Mutating an antibody Fv against TusB

The target is TusB, a sulfurtransferase complex subunit from Thermodesulfobacteriota. The site in question spans helices and loops and mixes hydrophobic with charged side chains.

Target sequence: MLFLLTTADASVLDTVDRLAADEDKELLLISDAVYLSREAMAEALSSHSIDEVYAEEAALAKRGIKPAAAWEAVSMERIVEIVLDGKKLVQL

Starting Fv: VH: QVQLQQWGAGLLKPSETLSLTCAVYGGSVSSYFWSWIRQPPGKGLEWIGEIFGDVGTLYNPSLKSRVTMSVDTSKNQFSLKVSSVTAADTAVYFCARFDASILALDVWGKGTTVTVSS VL: QSVLTQPPSASGTPGQRVSISCSGSSSNDGINNVWWYQQLPGTAPKLLIFENDERPSGVPDRFSGSKSGTSASLAISGLRSEDEADYYCAALLIDTDLVVFGTGTKVTVL

The predicted pose of the binder on its target:
Amino acid sequence: MLFLLTTADASVLDTVDRLAADEDKELLLISDAVYLSREAMAEALSSHSIDEVYAEEAALAKRGIKPAAAWEAVSMERIVEIVLDGKKLVQL
Amino acid sequence: QVQLQQWGAGLLKPSETLSLTCAVYGGSVSSYFWSWIRQPPGKGLEWIGEIFGDVGTLYNPSLKSRVTMSVDTSKNQFSLKVSSVTAADTAVYFCARFDASILALDVWGKGTTVTVSS
Amino acid sequence: QSVLTQPPSASGTPGQRVSISCSGSSSNDGINNVWWYQQLPGTAPKLLIFENDERPSGVPDRFSGSKSGTSASLAISGLRSEDEADYYCAALLIDTDLVVFGTGTKVTVL
């Protein structure tokens, strides 16, 4: 299940857990949500069993941050590919 | 909209543990990044660390071995502990909200003066 | 270690323009998102500028921020006696996500 996040809100991770149930949890982070991709957040994401994190490359650059090594910085072209991959998409 | 009230013991002896609490009004402690910042008398601001809801922390490396932050969601509060204090820990301590939408500490508590004696 | 360097003081007469620089001690990593604080004596810092040049609601437009390459600047135009305060820049360090404050600048109105 792919979750599109636009804000950096810790409470959304509990919502992700409830909505995904036993499905894979993938985060697509855009705008302010890319703040969740930082290394400091890796333990929080691990405690919620997040499988993949994709962070918008332009939003990372604008904010002067980089994702943890396990996660992927993605261009708009890559975002389109991820969204069109056919996974169930939920925007939070 | 979000307001912070902070408190804690103002006078400590060397080797004691500093303990400060910050209460959050007008928002949930689980919804934001929260920071502690200190300012020694006549000196600049030093960021101590941040906590994200009840799950993640990041500490200033110069203090990391002595610092613990925590959240109490039932009371809508977050806290700072600094162990093994010395006179160098004498400062005004501020709690603050980090707003990821602007990448800045935007809401601050009024400060708590902590003095380490002798 | 990583330090944001500011001049220790700046001064002007009422109506003048005062500028305060903020530069990283580590060279080739530019300062990306700088924010600025005003601290009046005995008070908590107040946010003046975020995202290099944006003002929060309620901050007068005589406060302006800018960024050029590896340094940032705060300008106070139309200097007033109530602007006498300490000013700090701040940023996230790109490699570590630590928050760093500048060394601080005391502004005096003559």

The prefixes H: and L: mark the binder's heavy and light chains, and residues without a prefix belong to the target. Numbering runs sequentially along each chain and follows no antibody scheme. All structures and binding changes here are computational predictions, and none has been checked by experiment.

Round 1 tries H:p.Phe98Leu in CDR-H3, which is computed to be unfavorable. The phenylalanine rests against Tyr35, on a target helix, whereas the leucine finds no steady partner, and L:Asn33 also loses its packing against Arg63. In this setting the smaller side chain probably falls short of Tyr35. The starting design stays.

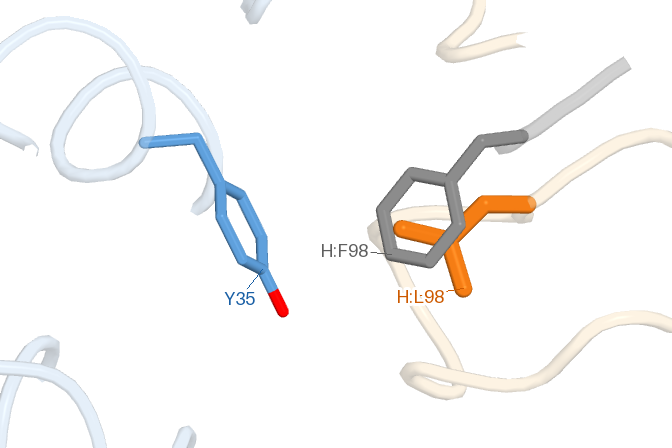
H:p.Phe98Leu beside Tyr35, with the old side chain in gray, the new one in orange and the target in blue. Each close-up shows one of several predicted models, with close polar atoms joined by dashes; some don't hold up in repeat predictions, and the text doesn't count them.

In round 2, H:p.Ala100Leu, also in CDR-H3, leaves predicted binding about the same. Leucine keeps the alanine's contact with Tyr35 and adds Asp32, while H:Val55 gains Ala10. Losses elsewhere may cancel these gains: packing against Ala40 and Met41, and a hydrogen bond to the Arg63 backbone. The mutation is not kept.

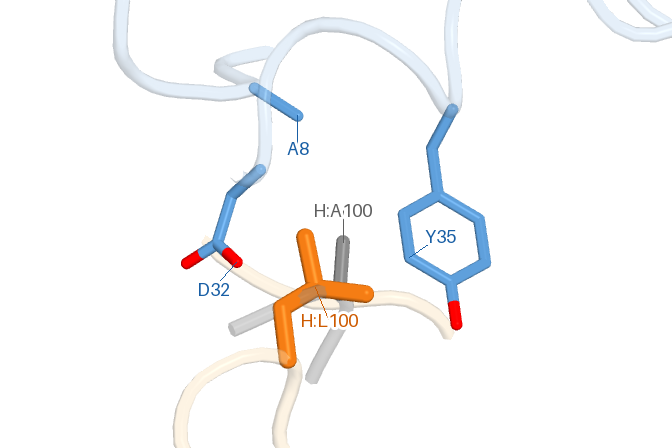
H:p.Ala100Leu with target Ala8, Asp32 and Tyr35.

Round 3 combines H:p.Gly56Tyr/H:p.Ala100Leu, and the result is expected to be a much weaker binder. Beforehand, H:Gly56 in CDR-H2 has no steady target contact and H:Ala100 touches Tyr35. The variant cannot be placed reliably on TusB, so its contacts offer no explanation. The pair is dropped.

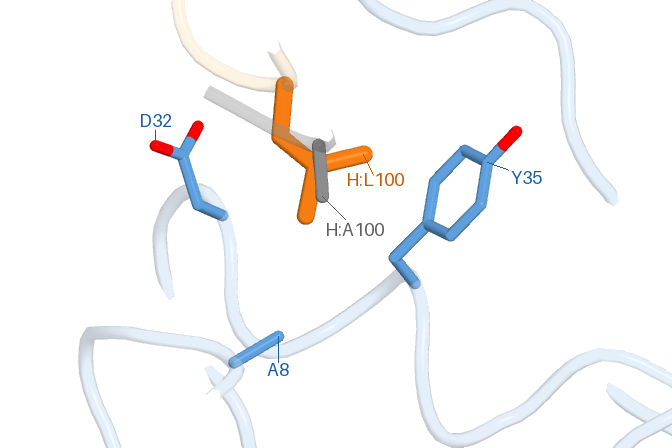
The H:p.Ala100Leu part of the pair, with target Ala8, Asp32 and Tyr35.

H:p.Gly53Val, in round 4, is computed to be strongly unfavorable. This CDR-H2 glycine only grazes Ala10, and with valine no dependable complex emerges. The loop may need a backbone shape that glycine permits, or may lack room for a branched side chain.

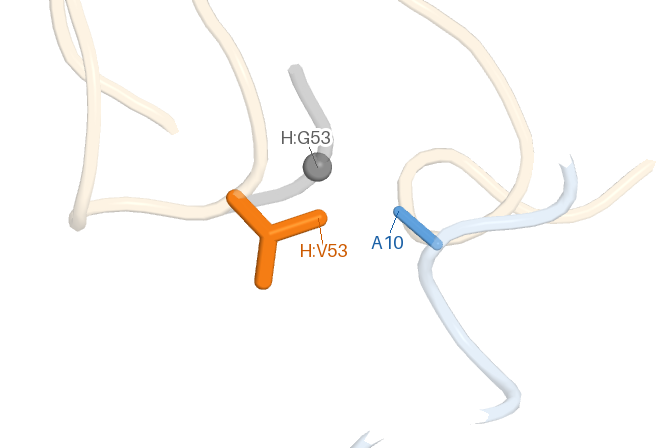
H:p.Gly53Val next to target Ala10.

Round 5 moves to CDR-L3 with L:p.Ile94Val, computed to be roughly neutral. Isoleucine brushes Gly64 and Lys66, and valine settles against both. Exchanging such similar hydrophobic side chains seems to matter little, and the isoleucine stays.

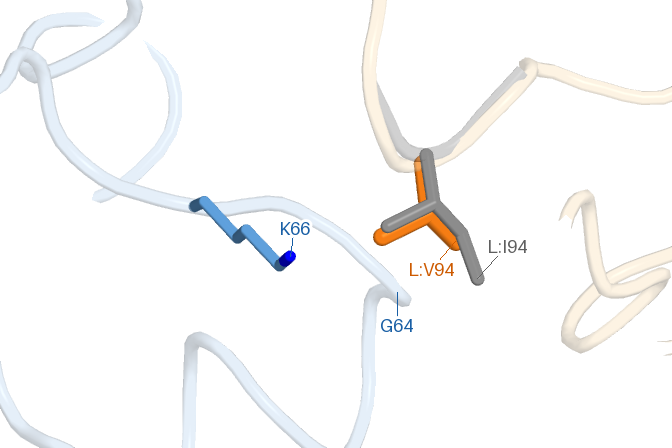
L:p.Ile94Val with target Gly64 and Lys66.

With H:p.Phe98Tyr, round 6 is expected to give a stronger binder. The ring still lies against Tyr35 and now hydrogen-bonds to it too, which plausibly explains the gain. In CDR-H2, H:Val55 picks up Ala10, Leu13 and Met41, although H:Leu58 lets go of Ala40; L:Asn33 also loses Arg63. This becomes the best design so far.

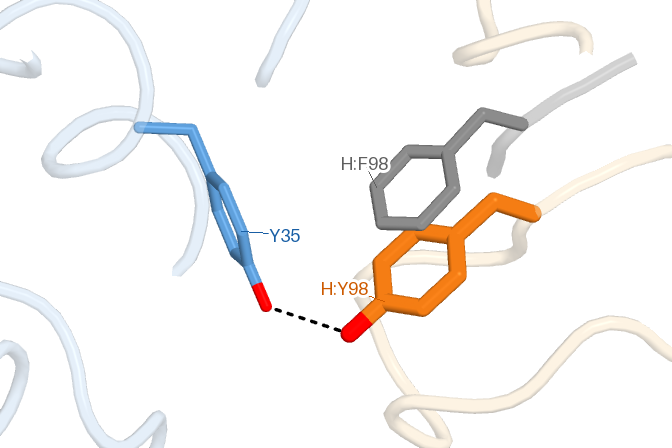
H:p.Phe98Tyr beside target Tyr35.

Round 7 applies H:p.Ala100Leu to this new background, where it is computed to be highly unfavorable. Alanine here already touches Asp32 and Tyr35, and leucine reaches nothing more. L:Asp97 even gains a salt bridge to Arg38, so the contacts do not account for the drop. Perhaps the extra bulk is harder to accommodate with H:Tyr98 present.

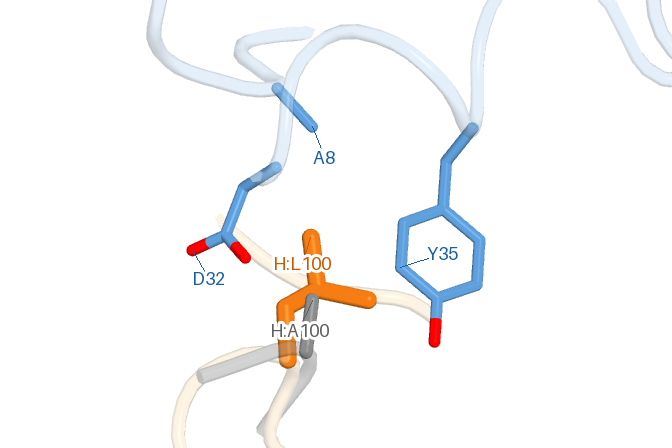
H:p.Ala100Leu among target Ala8, Asp32 and Tyr35.

In round 8, H:p.Ser31Leu/H:p.Phe52Ile is expected to make a far weaker binder. H:Ser31 in CDR-H1 skims Ala8 and Asp9, while H:Phe52 in CDR-H2 covers Ala8, Asp9, Ala10 and Met41. The variant has no trustworthy binding arrangement. Losing the broad ring is a plausible cause, but the two mutations cannot be separated.

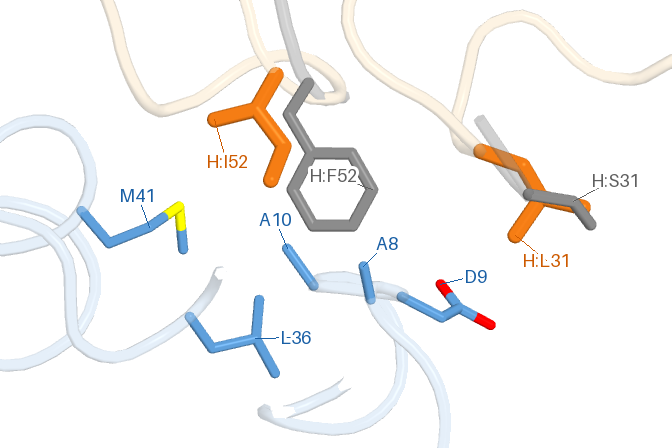
H:p.Ser31Leu/H:p.Phe52Ile with target Ala8, Asp9, Ala10, Leu36 and Met41.

Round 9 tests H:p.Gly56Tyr alone, and it is computed to be strongly favorable. Where glycine hardly reaches Ala40 and Met41, tyrosine packs against both and hydrogen-bonds to Arg38. A ring with a polar tip appears to suit this hydrophobic patch bordered by a charge. H:Phe33 shifts from Met41 to Ala8, L:Ile94 gains Ile65 and L:Asp97 forms a salt bridge with Arg38, while H:Val55 gives up Leu13 and Ala44. The mutation is carried forward with H:Tyr98. Compare round 3: a poor result for a pair need not condemn each member in another background.

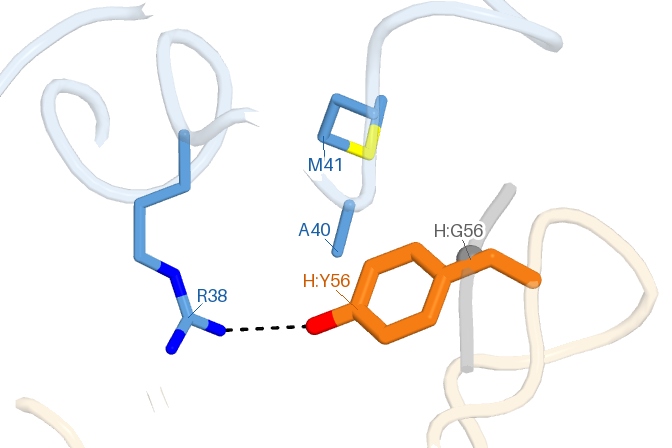
H:p.Gly56Tyr with target Arg38, Ala40 and Met41.

Round 10 adds H:p.Ala100Leu to the design with both tyrosines, and a much weaker binder is expected. Either side chain touches Asp32 and Tyr35, but with leucine H:Phe33 loses Ala8. Crowding may again be involved, though the contacts change little. Alanine stays.

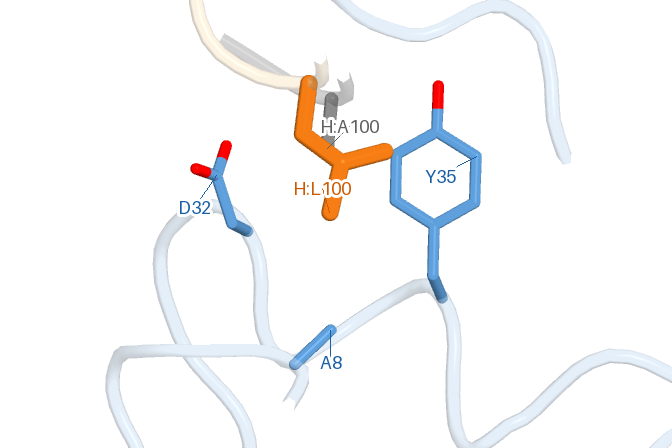
Target Ala8, Asp32 and Tyr35 around H:p.Ala100Leu.

The round 11 pair, H:p.Phe33Leu/H:p.Val55Asp, is computed to be very unfavorable. The Fv sits differently on the target: H:33 leaves Ala8 and Tyr35 for Ala61 and Lys62, and H:55 leaves Ala10 and Met41 for Met76 and the Glu77 backbone. Removing a ring while putting a charge against a hydrophobic surface may undermine the original arrangement.

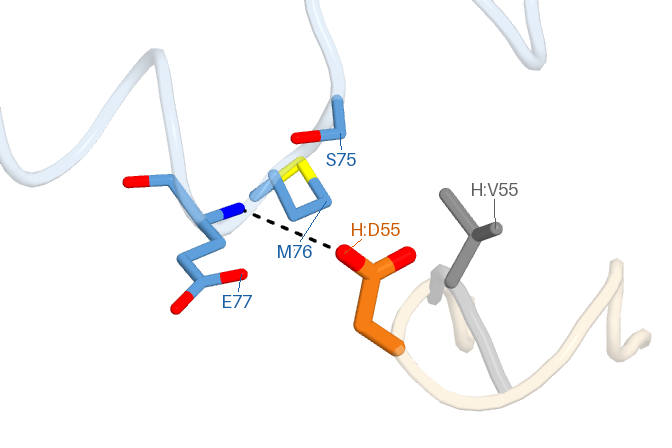
H:p.Val55Asp near target Ser75, Met76 and Glu77, with the old binder laid onto the new pose.

Round 12 introduces H:p.Tyr98Asp and is expected to yield a far weaker binder. Aspartate keeps neither the packing nor the hydrogen bond with Tyr35, and contacts with Ala8, Gly64 and Ile65 vanish elsewhere. A new salt bridge from L:Glu51 to Lys62 does not compensate. A short, charged side chain seems a poor partner for the target's ring here.

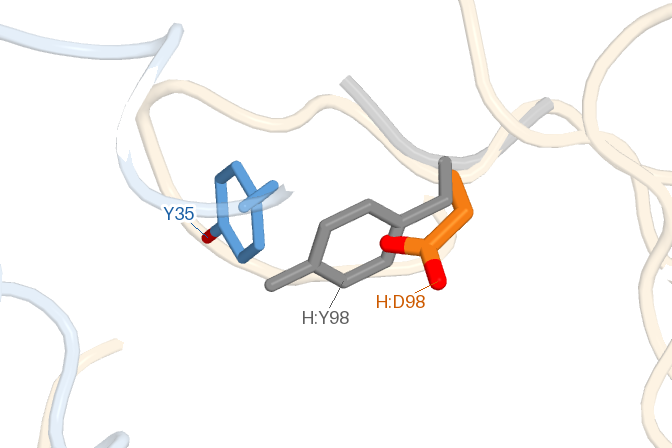
H:p.Tyr98Asp beside target Tyr35.

In round 13, H:p.Phe33Leu on its own is computed to be strongly unfavorable. This CDR-H1 position keeps Tyr35 but loses Ala8, while H:Leu103 and L:Asp97 gain contacts with Lys62 and Arg38, respectively. Phenylalanine probably spans a gap that leucine cannot. A large predicted loss therefore occurs even without the aspartate of round 11.

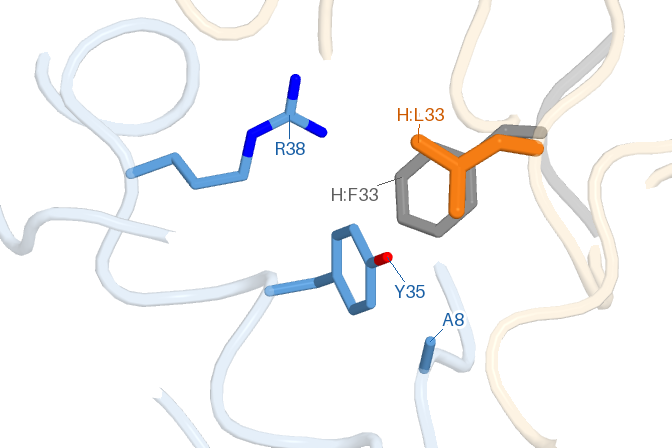
H:p.Phe33Leu with target Ala8, Tyr35 and Arg38.

For round 14, H:p.Tyr56Leu/L:p.Glu51Asp is expected to produce a much weaker binder. Leucine still covers Ala40 and Met41 but cannot hydrogen-bond to Arg38, and the L:Asp97 salt bridge goes too. In CDR-L2, the shorter acid loses a faint contact with Lys62. The disruption around Arg38 is the likelier cause, although neither mutation is tested alone.

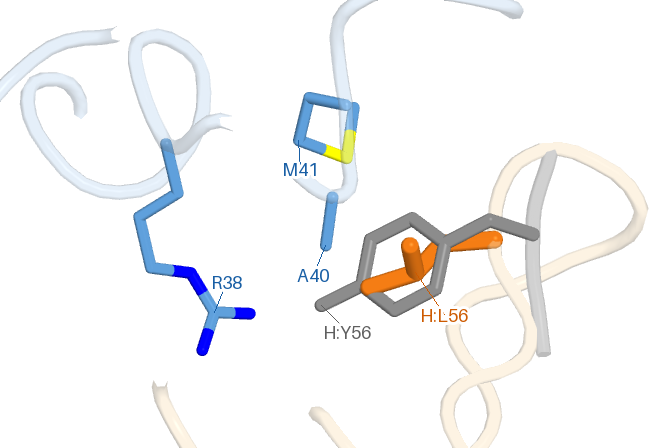
H:p.Tyr56Leu with target Arg38, Ala40 and Met41.

Round 15 pairs H:p.Tyr98Leu/L:p.Asp97Glu, which is computed to be highly favorable. In CDR-L3, glutamate, a methylene longer than aspartate, keeps the Arg38 salt bridge, packs against Glu39 and hydrogen-bonds to the backbone of Glu39 and Ala40. Leucine gives up the hydrogen bond to Tyr35 but, unlike in round 1, still touches that residue, and H:Glu50 now supplies a hydrogen bond to it. H:Ser31 bonds to Asp9 and H:Phe33 gains Leu36, while L:Ile94 loses Gly64. The longer reach of glutamate may help, but the credit belongs to the pair, and both mutations are kept.

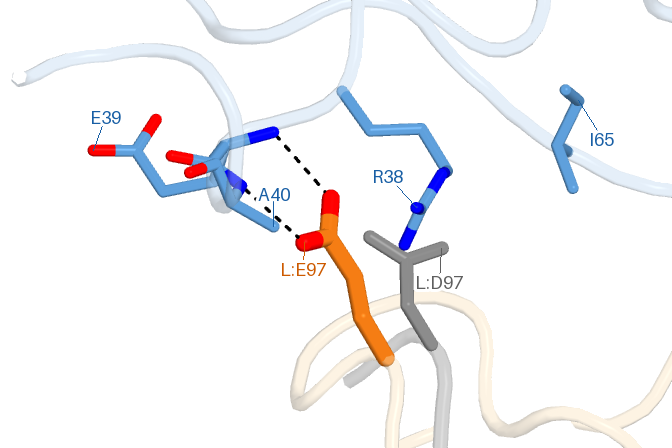
L:p.Asp97Glu with target Arg38, Glu39, Ala40 and Ile65.

In round 16, H:p.Phe52Ile/H:p.Leu103Ile is expected to be a far weaker binder than the best design so far. H:Phe52 spreads over Ala8, Asp9, Ala10, Leu36 and Met41, whereas isoleucine retains only Ala10. The backbone hydrogen bond between H:Ser30 and Ala10 also breaks. H:103 in CDR-H3 touches Tyr35 and Arg63 either way, so suspicion falls on H:52, without proof.

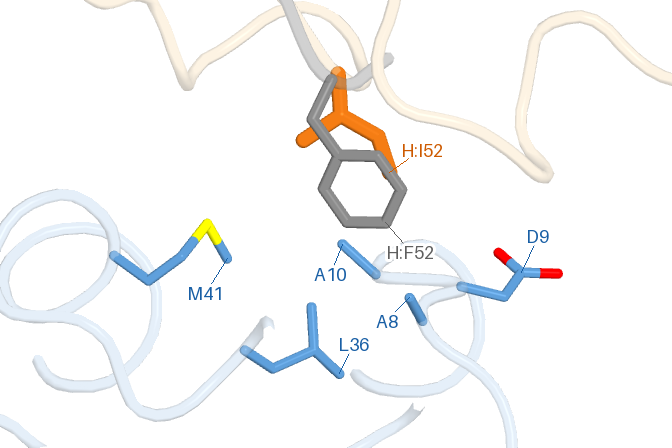
H:p.Phe52Ile with target Ala8, Asp9, Ala10, Leu36 and Met41.

The best design overall comes from round 15. It differs from the start by H:p.Gly56Tyr/H:p.Phe98Leu/L:p.Asp97Glu, has a confidently modelled interface and is expected to be a much stronger binder.

Final Fv: VH: QVQLQQWGAGLLKPSETLSLTCAVYGGSVSSYFWSWIRQPPGKGLEWIGEIFGDVYTLYNPSLKSRVTMSVDTSKNQFSLKVSSVTAADTAVYFCARLDASILALDVWGKGTTVTVSS VL: QSVLTQPPSASGTPGQRVSISCSGSSSNDGINNVWWYQQLPGTAPKLLIFENDERPSGVPDRFSGSKSGTSASLAISGLRSEDEADYYCAALLIDTELVVFGTGTKVTVL

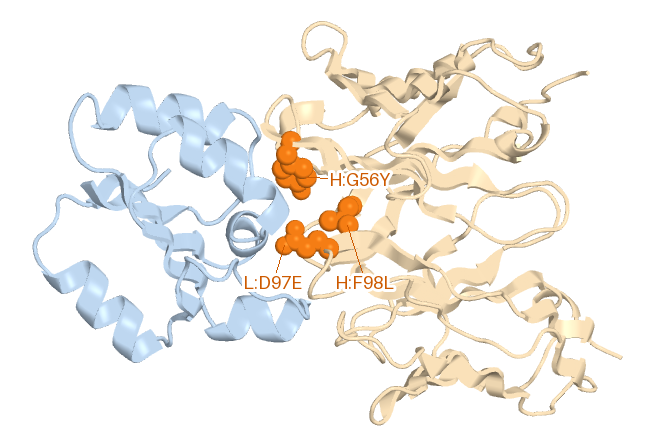
The final complex, with the target in pale blue, the binder in pale orange and the side chains that differ from the start as orange spheres.

Against TusB, the predictions favor a binder that surrounds Tyr35 with hydrophobic side chains, at H:33, H:98, H:103 and L:92, and offers Arg38 polar partners, at H:Glu50, H:Tyr56 and L:97. At H:98, staying in contact with Tyr35 seems to be what counts: tyrosine does this, as does leucine alongside H:Tyr56 and L:Glu97. Phenylalanine is preferred at H:33, and probably at H:52, to link the Ala8 loop with the helical surface. At H:56, tyrosine covers Ala40 and Met41 while reaching Arg38. The acids L:Glu51 and L:Asp95 pair with Lys62 and Lys66, though their individual worth is untested.

The predictions argue against valine at H:53, aspartate at H:98, leucine at H:100 and, on evidence from a paired mutation only, a charge at H:55. They also favor judging each mutation in its current background, since the same change can fare differently once its neighbors change.